A phenylalanine on a loop of bacterial uracil-DNA glycosylase, the enzyme that removes uracil from DNA, lay at the centre of the site for this nanobody binder. All structures and effects described here came from computation, not from experiment.

Target sequence: MQIITDWNEELANEFKQPYFQQLIQAVQHAYEKETVFPAKQDLFRAFNETPFNQTKVVIIGQDPYHGVNQANGLSFSVAKGQTIPPSLRNIFKELSDDMQISEPKHGDLTGWANQGVLLLNSVLTVRDGEAFSHQNLGWEQFTDHVIEKISKQKENVVFILWGKHALKKGQTINPFKHLVIHSAHPSPLSAYRGFFGSKPFSKTNQYLIEKGKNPIDWRIS

Starting nanobody: DVQLVESGGGLVQPGGSLRLSCAASGFTFSEYSLGWFRQAPGKEREFIGAIKNIGLNKFYAVSVKGRFTISRDNSKNTLYLQMNSLRPEDTAVYYCAAINISLLRSTQERYWGQGTLVTVSS

A model of the two together, with the target as the first chain:
Amino acid sequence: MQIITDWNEELANEFKQPYFQQLIQAVQHAYEKETVFPAKQDLFRAFNETPFNQTKVVIIGQDPYHGVNQANGLSFSVAKGQTIPPSLRNIFKELSDDMQISEPKHGDLTGWANQGVLLLNSVLTVRDGEAFSHQNLGWEQFTDHVIEKISKQKENVVFILWGKHALKKGQTINPFKHLVIHSAHPSPLSAYRGFFGSKPFSKTNQYLIEKGKNPIDWRIS
Amino acid sequence: DVQLVESGGGLVQPGGSLRLSCAASGFTFSEYSLGWFRQAPGKEREFIGAIKNIGLNKFYAVSVKGRFTISRDNSKNTLYLQMNSLRPEDTAVYYCAAINISLLRSTQERYWGQGTLVTVSS
Repeated sequence: MQIITDWNEELANEFKQPYFQQLIQAVQHAYEKETVFPAKQDLFRAFNETPFNQTKVVIIGQDPYHGVNQANGLSFSVAKGQTIPPSLRNIFKELSDDMQISEPKHGDLTGWANQGVLLLNSVLTVRDGEAFSHQNLGWEQFTDHVIEKISKQKENVVFILWGKHALKKGQTINPFKHLVIHSAHPSPLSAYRGFFGSKPFSKTNQYLIEKGKNPIDWRIS
Repeated sequence: DVQLVESGGGLVQPGGSLRLSCAASGFTFSEYSLGWFRQAPGKEREFIGAIKNIGLNKFYAVSVKGRFTISRDNSKNTLYLQMNSLRPEDTAVYYCAAINISLLRSTQERYWGQGTLVTVSS
């Protein structure tokens, strides 16, 4: 359970807050007494794969997958060999249509994270089989501060906000300083109501190029 | 038709104050985040401040923080910029802007006003 990138320095003040100390105690207790996802070593993987200084895209999820061997510490991502979940399948369908590439064969998004895509869930832990079971531990306060830190201290970052929860999560983002791409959530329940056709991947790359940054290679190999 | 019309610009001495207004029409004002920008001759347009439609969060450029105050009045469809302790380097054309990130669109649309000139000179 350790942040090993420059996020450790950027979030140092937040780690000192009483709510965060209580949050971490509750999370440690949950790992000891319950089955909790992601695996403990993957808890802060989003921050370890995507350093603060390399962050140029943010994709916000809600909470981790609650099935065995699904969650790997990155929003929407699953380990290689795991069944691609329905929302991620729709993300890959839009990716294929938007970027004119073959649909990915696995759901491990580590390649995006290593290129500066912060794959951040709003809630970083979940109890086995119980979606949103840890939503009240204080994770959303912590991840609100992460998003606010990026908005205040970085420029020209792309925030991809799928669904109304993510839009509310992004309320502290300065929309004149960053690109905000909002659409319906990729869930099968909502994807046909504005997620498909939203072209978030090409819009992200167009913006990054306009701002003098390297585009993301969205292919999953 | 979307319209943003700035007013309140003029000539002011250093150390003085000025209040800019931006009257908006043609869209649902309360659904938009609003901002002020400025452009001095021969320079790039500079972000000055913004105010969100939800939560009313305010953002300021470092160059104006503590001197300028942004506010909005949704009942009058008007954005304001109170500028205090003005300096010669604040001389610029000031623009208001509006953006709505709640729309399910393929492109974020930003609307601009025509600008109002502020000159700070003795």

Residues were numbered sequentially along each chain, with no antibody scheme. That phenylalanine, target F176, was surrounded by binder F37, F47, A50, A97, I99 and R110. Beside it, binder K52 hydrogen-bonded to the backbone of target G170, Q171 and I173, while CDR3 reached toward target L179, V180, S183 and K203. This nanobody was the first working design.

## Step 1: positions 33 and 101

Mutating S to I at position 33 and I to N at position 101 was predicted to render the binder less potent. Binder S33 in CDR1 had only grazed target P175 and F176, while I101 in CDR3 had rested against target V180. The variant could not be placed reliably, so its contacts were unknown. Crowding near F176 or the loss of a nonpolar partner for V180 may have been responsible. Neither mutation was kept.

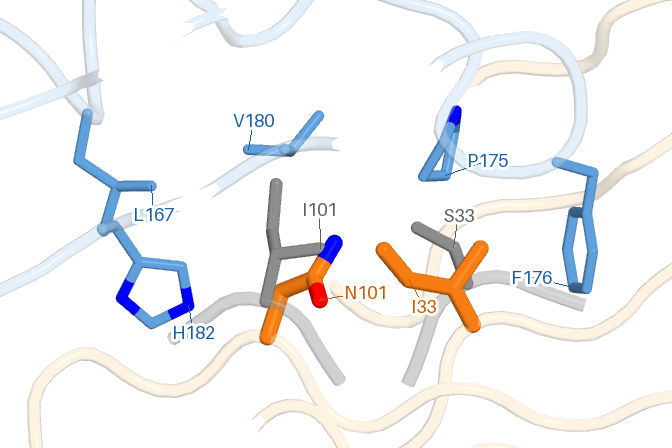
S to I at position 33 and I to N at position 101, with old side chains gray, new ones orange, and target L167, P175, F176, V180 and H182 blue. Here and below, any dashes link polar atoms that lie close in one sampled model; the text follows the consensus of the predictions, so the two can differ.

## Step 2: positions 50 and 57

In predicted binding, the variant with A to Y at position 50 and N to T at position 57 was impaired. Within CDR2, A50 had touched target F176, and N57 had brushed target Q171 and T172. No dependable complex emerged. A tyrosine ring may have taken space that F176 needed, although the two effects could not be separated. The working design stood.

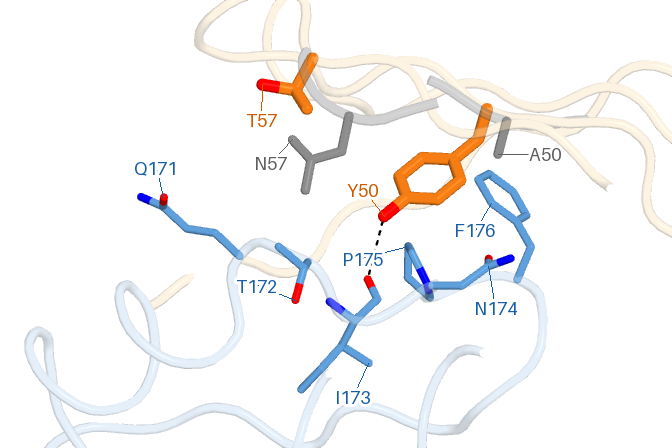
A to Y at position 50 and N to T at position 57, beside target Q171 through F176.

## Step 3: position 35

The predicted effect of G to F at position 35 was weaker binding. This CDR1 glycine had lain just within reach of target F176, and the variant had no trustworthy pose. Lacking a side chain, glycine probably left room for the target's ring, which a second ring would have obstructed. The glycine stayed.

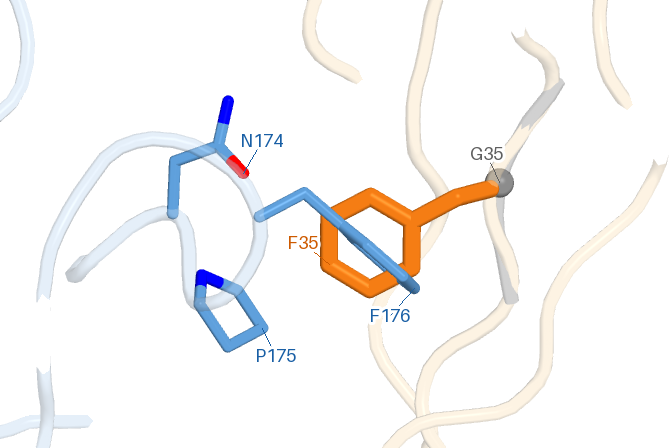
G to F at position 35, with the variant laid onto the earlier pose near target N174, P175 and F176.

## Step 4: position 57

Against the target, the variant with N to I at position 57 was computed to perform better than the working design. Where asparagine had skimmed target Q171 and T172, isoleucine settled against Q171. Its nonpolar surface plausibly suited the methylene groups of that glutamine. Binder K52 lost its hydrogen bond to the target G170 backbone, apparently an affordable cost. The mutation was carried forward.

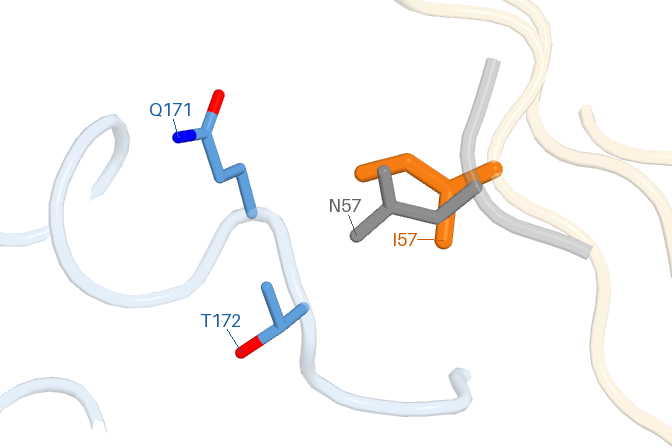
N to I at position 57, with target Q171 and T172.

## Step 5: positions 59 and 105

Relative to the working design, F to T at position 59 with R to W at position 105 was predicted to strongly disfavor complex formation. Binder F59 in CDR2 had covered target T172, I173 and N174, and the backbone of R105 in CDR3 had hydrogen-bonded to target K203. The new arrangement was uncertain. Threonine was perhaps too small to replace the ring, but the bulky tryptophan could also have disturbed CDR3. Both were discarded.

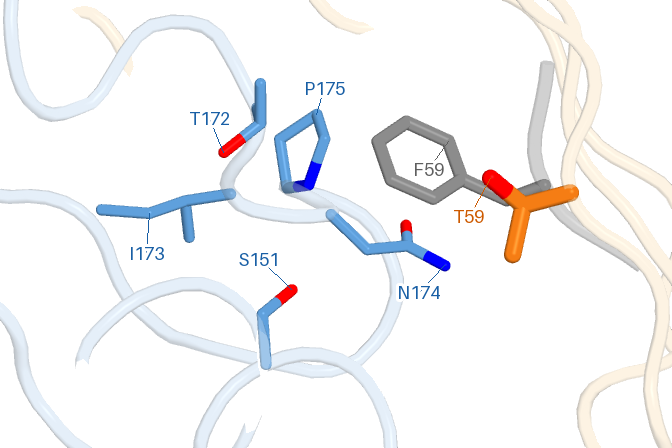
F to T at position 59, with target S151 and T172 through P175.

## Step 6: position 97

Mutating A to W at position 97 rendered the modelled binder far less potent. This alanine at the base of CDR3 had been in direct contact with target F176. No reliable pose was found with tryptophan, which likely filled the hollow that received the target's ring. Alanine was retained.

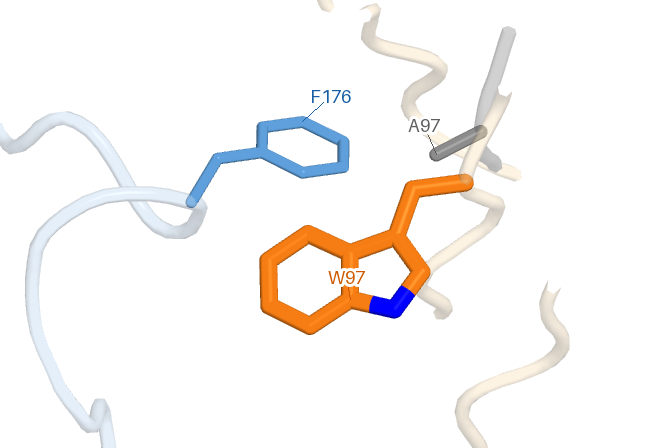
A to W at position 97, with target F176.

## Step 7: position 99

Binding-wise, the variant with I to P at position 99 was predicted to be severely impaired. Binder I99 in CDR3 had supplied a hydrophobic surface for target P175 and F176. The variant's placement was unresolved, but proline could have both reduced that surface and distorted the loop, since it restricts the backbone and lacks an amide hydrogen. The mutation was dropped.

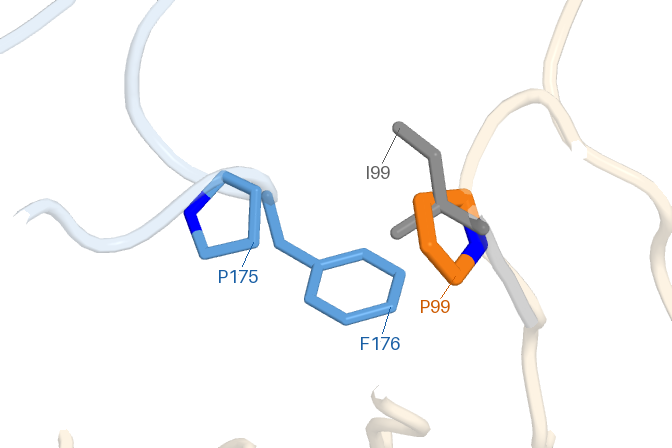
I to P at position 99, with the variant superimposed on the earlier pose beside target P175 and F176.

## Step 8: positions 52 and 105

The expected effect of K to R at position 52 with R to S at position 105 was stronger binding. Binder K52 in CDR2 had leaned on target Q171 and hydrogen-bonded to the backbone of Q171 and I173. Arginine preserved these contacts, restored the bond to target G170 and pressed against P175. Binder I57 also gained contact with target T172.

At position 105, the backbone bond to target K203 was lost, leaving serine only faintly touching H182 and K203. The broad guanidinium group of R52, well suited to donating hydrogen bonds to neighbouring carbonyls, seemed the likelier source of the gain, though neither mutation was tested alone. Both entered the working design.

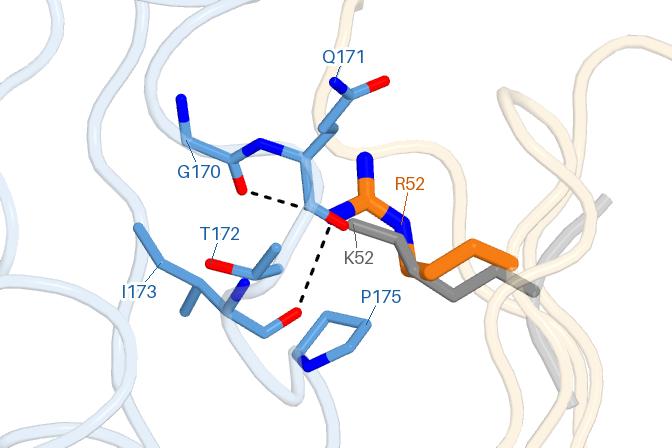
K to R at position 52, with target G170, Q171, T172, I173 and P175.

## Step 9: positions 59 and 102

The variant with F to Y at position 59 and S to A at position 102 was predicted to perform worse against the target than the working design. Binder Y59 still lay against target I173 and N174, but exchanged packing on T172 for a hydrogen bond to its backbone. Position 102 in CDR3 remained at the fringe of target L167 and H182.

Elsewhere, binder F47 gained contact with target K177, and binder S105 met target I181 and formed a backbone bond with H182. Binder I57 lost contact with target Q171. These mixed changes did not clearly explain the decline, and the pair was set aside.

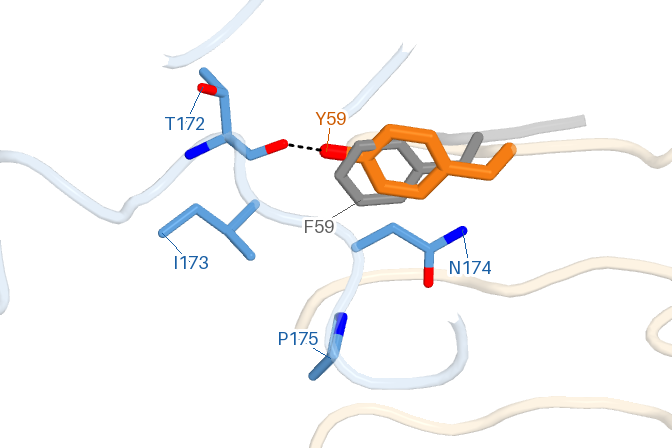
F to Y at position 59, with target T172 through P175.

## Step 10: positions 57 and 59

Compared with the working design, I to N at position 57 with F to H at position 59 appeared in the prediction to greatly disfavor the complex. Binder I57 and F59 had together covered target Q171 through N174. The variant could not be positioned with confidence. More polar side chains probably packed less well along this loop, consistent with step 4, though histidine's share was unknown. Neither was adopted.

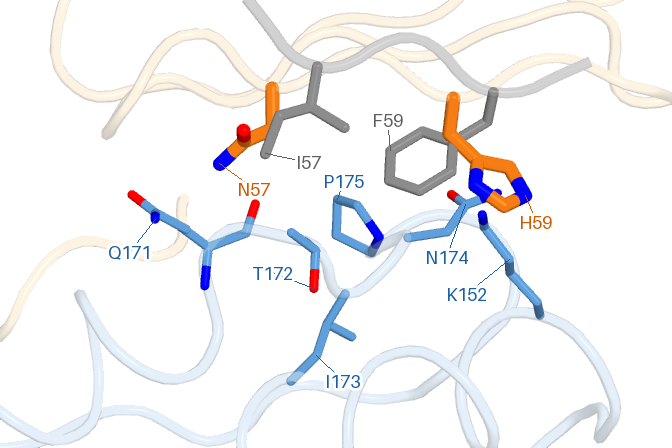
I to N at position 57 and F to H at position 59, with target K152 and Q171 through P175.

## Step 11: positions 33 and 108

Mutating S to M at position 33 and Q to F at position 108 was computed to make the binder much less potent. Both original residues had made only glancing contact, S33 with target P175 and F176, and Q108 in CDR3 with target L179 and V180. With no credible pose for the variant, the contacts left the large drop unexplained, although added bulk at either position was a possible cause. The working design was unchanged.

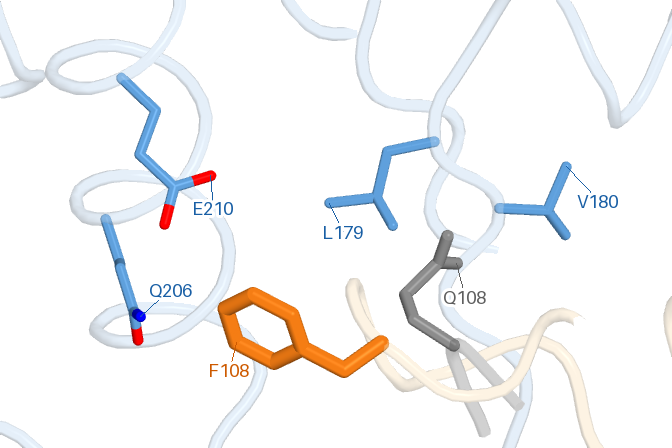
Q to F at position 108, with the variant laid onto the earlier pose near target L179, V180, Q206 and E210.

## Step 12: positions 33 and 102

In modelled binding, the variant with S to T at position 33 and S to G at position 102 was impaired. Binder T33 made fuller contact with target P175 and F176, while G102 lost serine's light touch on target L167 and still grazed H182. Binder L103 gained contact with target H182, but binder I57 and I101 parted from target T172 and L167, respectively. A closer fit at one spot may have cost contacts elsewhere, or glycine may have loosened CDR3. Both serines stayed.

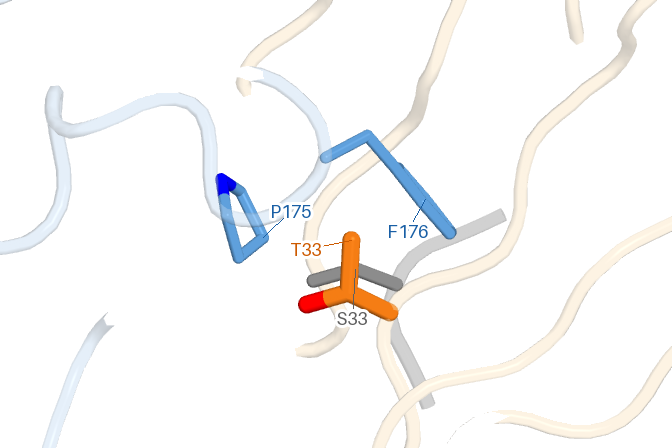
S to T at position 33, with target P175 and F176.

## Step 13: position 52

The computed effect of R to Q at position 52 was much weaker binding. Glutamine still hydrogen-bonded to the backbone of target Q171 and I173 and touched P175, but lost the bond to G170 and the packing against Q171. This single mutation suggested that a shorter, neutral amide could not match arginine's reach or its charge among the carbonyls. Arginine was kept.

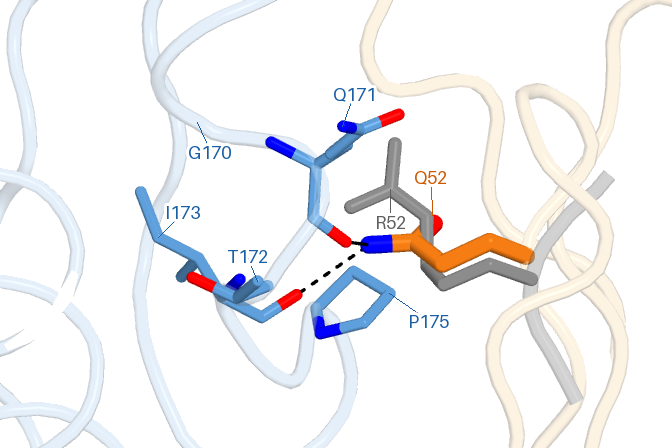
R to Q at position 52, with target G170, Q171, T172, I173 and P175.

## Step 14: position 106

Against the target, the variant with S to G at position 106 was predicted to outperform the working design. Binder S106 in CDR3 had by then only a marginal contact with target K203. The glycine backbone hydrogen-bonded to K203 and to the backbone of target H182, and binder L104 gained a backbone-to-backbone bond with target A184. Glycine's flexibility probably let the loop align with the edge of the target's strand. Binder I101 lost contact with target L167, as did binder R110 with target F176. The mutation was carried forward.

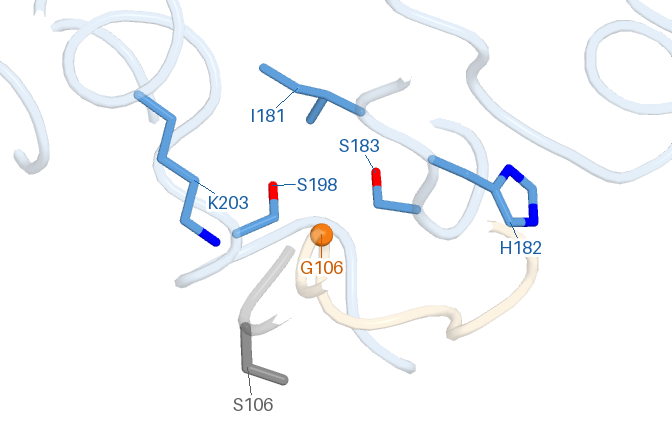
S to G at position 106, with the old binder laid onto the new pose near target I181, H182, S183, S198 and K203.

## The resulting design

The best design carried K to R at position 52, N to I at position 57, R to S at position 105 and S to G at position 106. It was predicted to bind far better than the starting nanobody, and its interface was modelled with confidence.

Final sequence: DVQLVESGGGLVQPGGSLRLSCAASGFTFSEYSLGWFRQAPGKEREFIGAIRNIGLIKFYAVSVKGRFTISRDNSKNTLYLQMNSLRPEDTAVYYCAAINISLLSGTQERYWGQGTLVTVSS

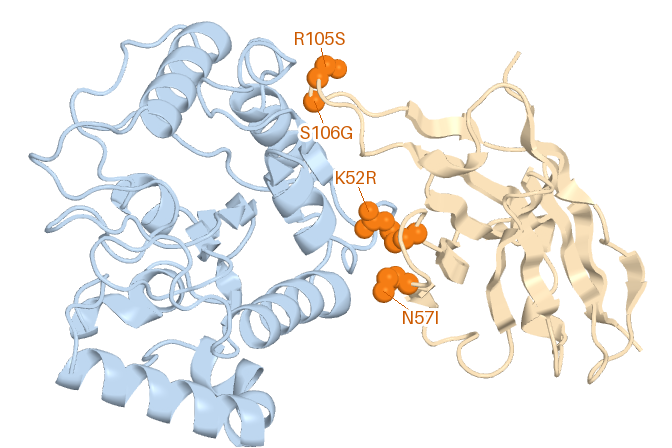
The whole final complex, with the target pale blue, the binder pale orange and the side chains that differ from the start as orange spheres.

The predictions favored a hydrophobic pocket for target F176, lined by binder F37, F47 and I99 and apparently kept open by small residues at 35, 50 and 97. Along target G170 to P175, they favored arginine at 52 to bond with the backbone, isoleucine at 57 and phenylalanine at 59. Along target V180 to A184, the preferred design combined nonpolar I101 and L104, a hydrogen bond from Q108, and glycine at 106 for backbone pairing.

They disfavored bulky rings in the pocket, proline at 99 and glutamine at 52. Every variant that enlarged S33 or replaced F59 also fared worse, although each carried a second mutation that may have contributed.